RsfS is a bacterial ribosomal silencing factor, which keeps the two ribosomal subunits from joining; the version studied here came from the PVC group. Its site was a face of beta strands bearing W, V, I and D side chains, bordered by loops and a helical stretch. The binder was a nanobody, numbered sequentially along its chain, as was the target. All structures and outcomes described here were predicted by computation, and none was measured.

Target sequence: MNSLELAQALARALDEKQASAIRVLDVRKTSSITDFHILATGTSSPHLRALANELRARLKELGVPGYRSTGTPESGWVVSDCVDVIVHLFSPEARAYYDLDDLWKDAPVIDV

Starting nanobody: EVQLVESGGGLVQAGGSLRLSCVASGIPISKLILAWYRQPPGNERDWVATILAGSTEYADSVKGRFTVSRDNAKNTLYLQMNSLEPEDTATYYCWDYVREIWGQGTLVTVSS

Backbone model:
Amino acid sequence: MNSLELAQALARALDEKQASAIRVLDVRKTSSITDFHILATGTSSPHLRALANELRARLKELGVPGYRSTGTPESGWVVSDCVDVIVHLFSPEARAYYDLDDLWKDAPVIDV
Amino acid sequence: EVQLVESGGGLVQAGGSLRLSCVASGIPISKLILAWYRQPPGNERDWVATILAGSTEYADSVKGRFTVSRDNAKNTLYLQMNSLEPEDTATYYCWDYVREIWGQGTLVTVSS
């Protein structure tokens, strides 16, 4: 599974669990550490936990090794680093505060 | 605009302790995913630790000896290094994960 297929699979998994404002950002031309960033919003700490658990389950199902998770649902920002794809799960407040949408506003957006 | 400046390196005897600082400018440090890396003489950079929103992760080689912490009021990330060994000799770098920005590094030399 290439990095684009992985990014799309993870974005679909987040959508199935009702994450909002899902954006898949193609950073292959500008990043030295990853191919895609995914930004997504959950409505509460339990929702963020459910989204993070879904990513972990899907990555295990797909046989993706060596991913790292950082942050907590209670903090409003959880990061799942799958090397070729990095997923950022935000509360609405954290997404506005950290403003990564603006940081990567020039990155191509992948349709999912 | 965003800059990271490390300090606190120096010469220390094996078994000793040292605290490194990384001062961020141009953005509140609370908005960053920060990591410590180190580059031993003649080798590649190795990951040491990462902090996101109060969550920390450490390389196995430093677990129990190194502690990452953050002072938002001083806009500073710290690396407390205890029980230092000669193999900890390296230039230590602060890294902003999202913006992919390195500091200039600070040299730590551990003598036997």

Each round made replacements in the binder and compared the variant with the parent, the best design up to that point.

Our calculations indicated that Y97->A + V98->Y, both in CDR3, was roughly neutral toward complex formation. The binder's Y97 had hydrogen-bonded to target D81 and packed against D81 and I86, contacts that alanine gave up. The new tyrosine at 98 lost the valine's contact with target L103 but kept L100 and W104 and reached I33, H37, W77 and H88. Loss and gain may have cancelled, and the parent was kept.

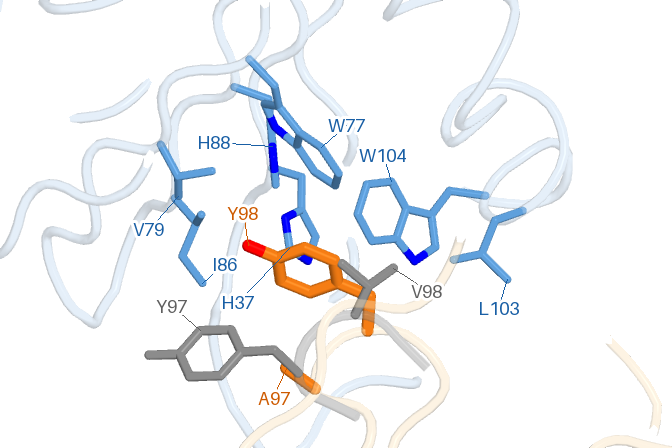
Y97->A + V98->Y near target W77, I86, H88 and W104, with old side chains in gray, new ones in orange and target residues in blue. These views use one predicted model apiece and draw its polar contacts as dashes; the text follows the consensus of the predictions, so the two can differ.

For S30->D + S55->T, the computed verdict was beneficial. In CDR1, aspartate retained the serine's hydrogen bond to target Y97 and also packed against that residue. In CDR2, threonine lost a hydrogen bond to the backbone of target G71 but extended its packing to T72. Closer packing at both edges plausibly helped, although neither replacement was isolated. This variant became the parent.

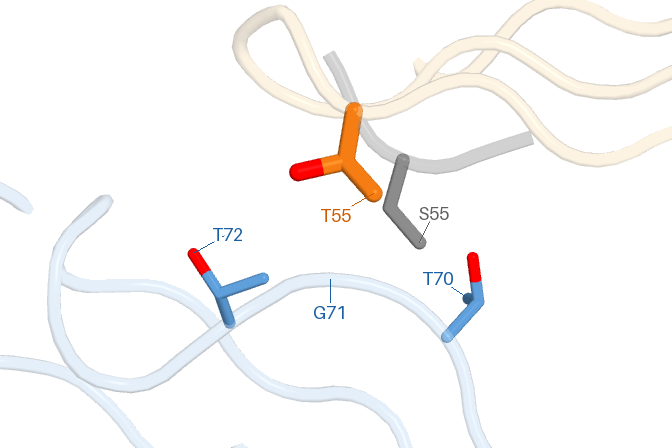
S55->T beside target T70, G71 and T72.

With K31->D in CDR1, predicted association was strongly disfavored relative to the parent. Lysine had lain against target Y97. Aspartate hydrogen-bonded to it and packed on Y97 and Y98, but the binder's D30 lost its own bond to Y97. The adjacent carboxylates may have repelled each other or competed for one partner.

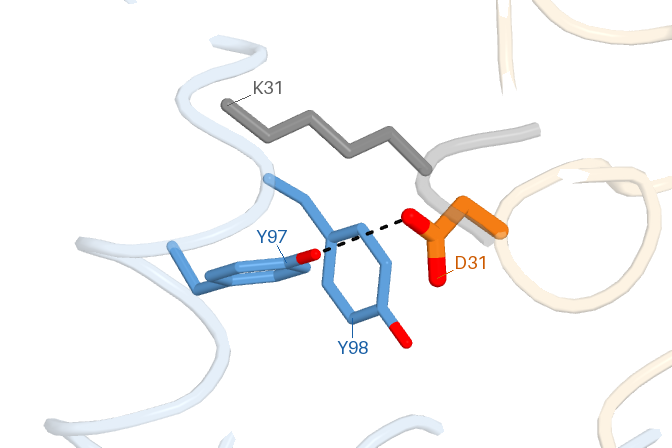
K31->D beside target Y97 and Y98.

When L52->I + T55->S was introduced into CDR2, modelled binding was weakened. Isoleucine kept the leucine's contacts with target W77 and V79 and added T70, while serine held G71 but lost T72. The missing methyl group at 55 or the altered branching at 52 could have been responsible, and the parent stood.

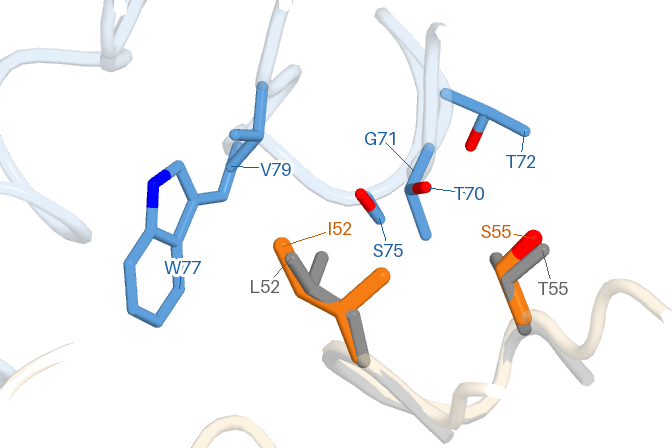
L52->I + T55->S among target T70, G71, T72, W77 and V79.

The E100->Y variant had a much lower predicted affinity than the parent. This CDR3 glutamate had hydrogen-bonded to target S31 and S32, including the S32 backbone, and packed on S31 and I33. Tyrosine still touched S31 and found a bond to target H37, but abandoned the rest. A carboxylate can accept several hydrogen bonds at once, which probably suited this serine-bearing loop.

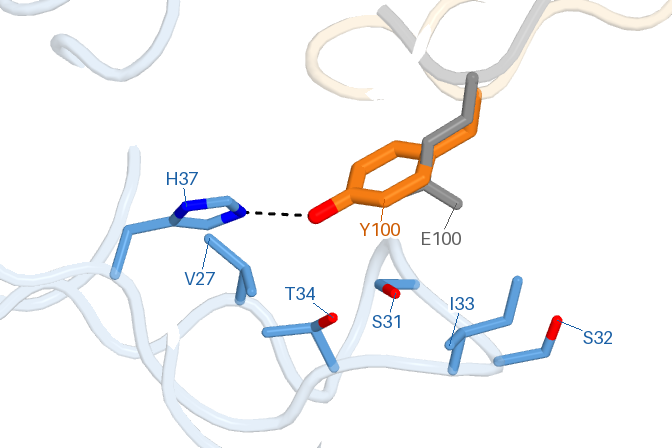
E100->Y near target S31, S32, I33 and H37.

Calculations indicated that I33->D + T50->I strongly disfavored complex formation. In CDR1, aspartate packed on target W77 as isoleucine had, while position 50 in CDR2 merely exchanged a glancing contact with target T70 for one with R68. The binder's L52 also lost W77. Placing a charge against this hydrophobic surface was a likely cost, though the two effects were not separated.

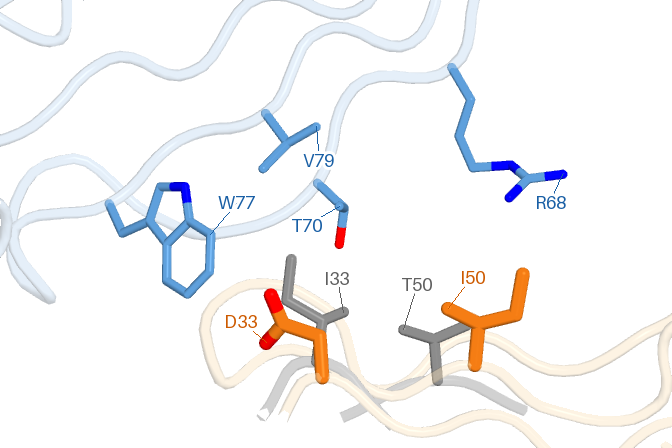
I33->D + T50->I facing target R68, T70, W77 and V79.

The modelled verdict on A53->G + Y97->R was beneficial. In CDR2, alanine had only grazed target S75 and Y98, and glycine made no lasting contact. Arginine preserved the tyrosine's packing on target I86, replaced its hydrogen bond to D81 with a salt bridge, and bonded to T34 and the V83 backbone. The binder's K31 also gained a bond to the backbone of target Y97. The arginine network seemed the likelier source of the gain, and both replacements passed into the new parent.

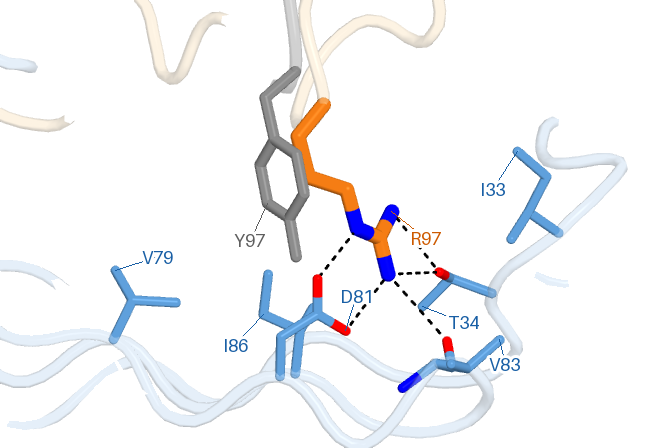
Y97->R among target T34, D81, V83 and I86.

For the binder carrying L52->W + E100->M, computed association was heavily disfavored. Tryptophan touched the same target residues as leucine, namely T70, G71, W77 and V79, so its bulk reached nothing new. Methionine retained packing on target I33 but lost the bonds to S31 and S32, and the binder's W95 lost contact with target I33. The missing bonds echoed E100->Y, although crowding at 52 could have contributed.

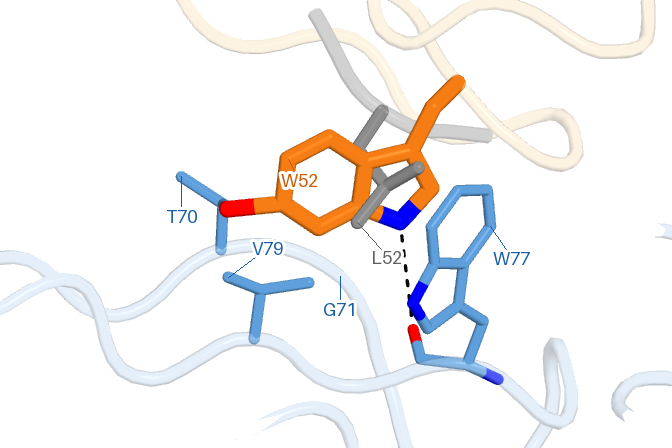
L52->W against target T70, G71, W77 and V79.

When I33->Q entered the parent, predicted binding was weakened. Isoleucine had by now been resting on both target W77 and V79, which glutamine only brushed. Farther away, the binder's R97 lost its contacts with target T34, V83 and I86. A polar amide apparently filled this hydrophobic spot poorly and may have unsettled CDR3.

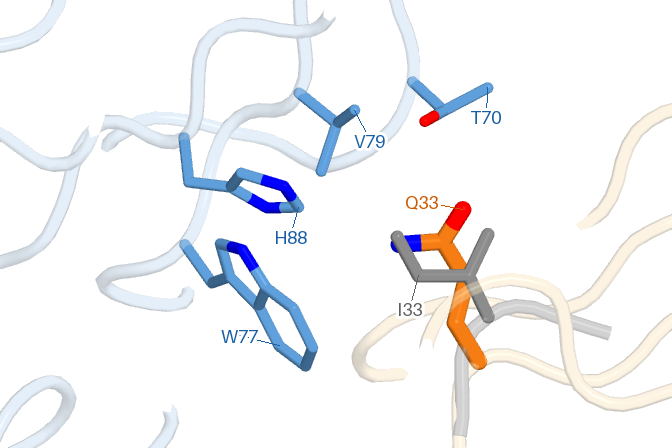
I33->Q opposite target W77 and V79.

Expected affinity for I33->Q + T55->N was far lower than the parent's. This time glutamine hydrogen-bonded to target T70 and packed on V79, without isoleucine's hold on W77, while asparagine added T72 to the threonine's G71 contact. The binder's R97 again lost its bonds to target T34 and V83. The larger setback than with glutamine alone suggested a further cost from asparagine, which its contacts did not explain.

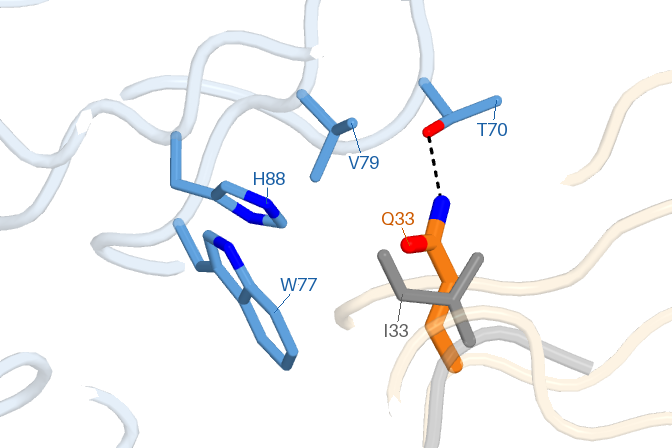
I33->Q near target T70, W77 and V79.

Our calculations showed R97->I strongly disfavoring the complex. The salt bridge to target D81, the bonds to T34 and V83 and the packing on I86 all disappeared, leaving isoleucine in marginal contact with target I33. As a lone replacement, it showed how much this parent relied on arginine, presumably for both reach and charge.

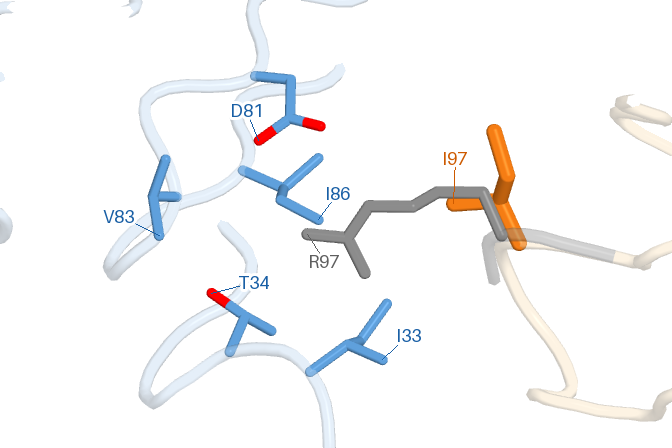
R97->I near target I33, T34, D81, V83 and I86.

For R97->F + V98->Y, the computed verdict was severely detrimental. Phenylalanine kept only the arginine's packing on target I86. Where valine had rested on target W104, tyrosine also covered W77, H88, L100 and L103 and hydrogen-bonded to H88. This broader contact might have offset the loss of a tyrosine at 97 in the first round, but apparently could not make up for the arginine network.

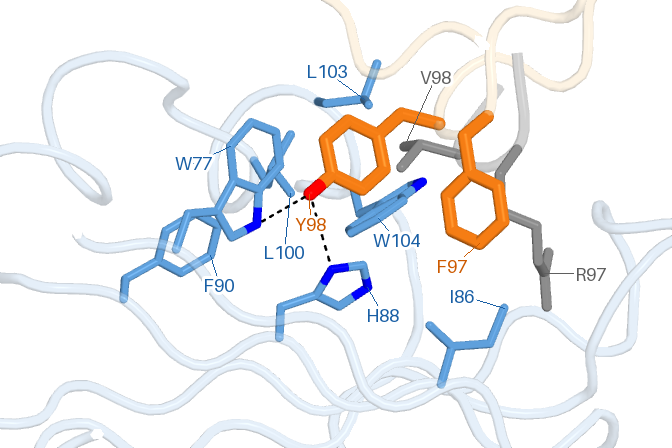
R97->F + V98->Y among target W77, I86, H88, L100, L103 and W104.

With D30->P + L52->I, modelled association was disfavored relative to the parent. Proline lost the aspartate's hydrogen bond and packing with target Y97, only skimming the nearby aromatic residues. Isoleucine kept target T70, W77 and V79 but lost G71. Either could have mattered, since isoleucine at 52 had now accompanied two setbacks without being tried alone.

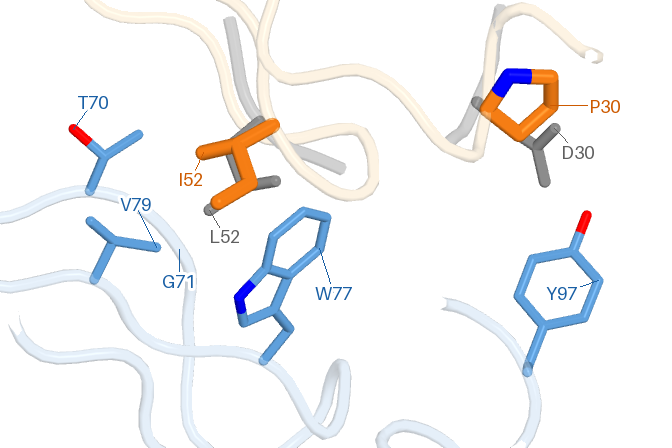
D30->P + L52->I near target Y97, T70, G71, W77 and V79.

When R99->G + E100->M was introduced into CDR3, predicted binding was greatly weakened. In the parent, R99 had packed on target L103 and E100 had bonded to S31 and S32. The variant could not be placed reliably on the target, so its contacts remained unknown. Loss of the carboxylate and added flexibility from glycine were both plausible causes.

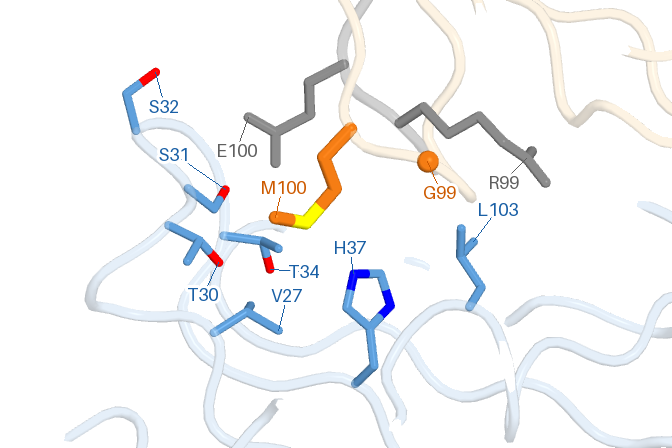
R99->G + E100->M in an uncertain placement near target S31, S32 and L103.

The I33->F variant had a higher predicted affinity than the parent. Phenylalanine kept the isoleucine's contact with target V79 and exchanged W77 for T70, while the binder's L52 lost G71. The contacts alone did not explain the gain, but a larger nonpolar side chain may have filled the space over the strands better, consistent with the setbacks for aspartate and glutamine. This variant became the parent.

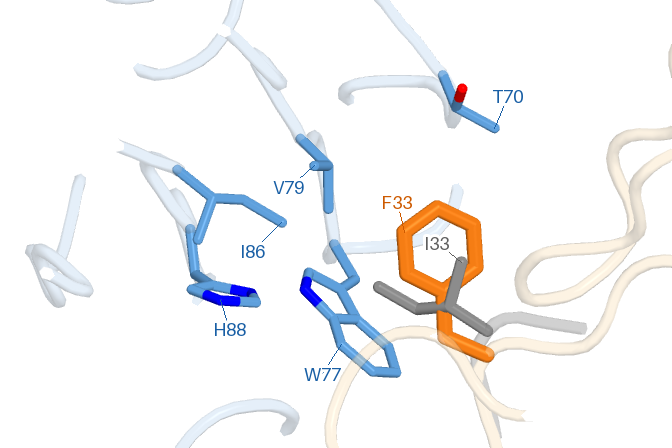
I33->F over target T70, W77 and V79.

Calculations indicated that T55->H + W95->V disfavored complex formation. Histidine extended the threonine's contact with target G71 to T70 and T72 and bonded to the G71 backbone. In CDR3, however, valine lost the tryptophan's packing on target I33, and the binder's K31 and R97 each lost a bond to the target backbone. Removing the large ring may have outweighed any gain at 55, and the parent was retained.

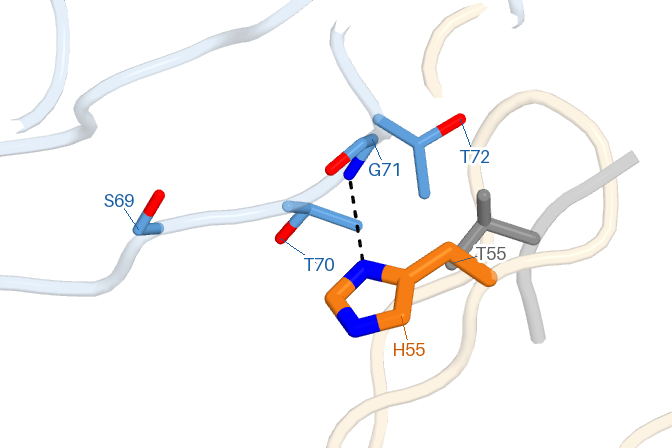
T55->H beside target T70, G71 and T72.

The best design overall carried S30->D + I33->F + A53->G + S55->T + Y97->R. It was predicted to bind far better than the starting nanobody, with a confidently modelled interface.

Final nanobody: EVQLVESGGGLVQAGGSLRLSCVASGIPIDKLFLAWYRQPPGNERDWVATILGGTTEYADSVKGRFTVSRDNAKNTLYLQMNSLEPEDTATYYCWDRVREIWGQGTLVTVSS

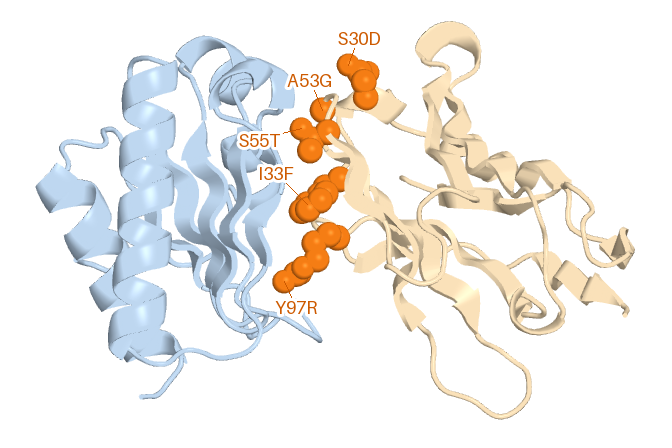
The final complex, with the target in pale blue, the binder in pale orange and side chains differing from the start as orange spheres.

The predictions favored a binder with two charged anchors in CDR3: arginine at 97 for target D81, T34 and the V83 backbone, and glutamate at 100 for target S31 and S32. They also favored a hydrophobic side chain at binder position 33, best of all phenylalanine among those tried, with L52 alongside to cover target T70, W77 and V79. Around target Y97, the preferred binder pair was D30 and K31.

Support was less direct for binder T55 against target G71, W95 against target I33, V98 against W104 and R99 against L103, since these were changed only in combination. The models argued against polar side chains at binder position 33, a second acid at 31, and trading either charged anchor for an uncharged, hydrophobic residue, even when other contacts were gained.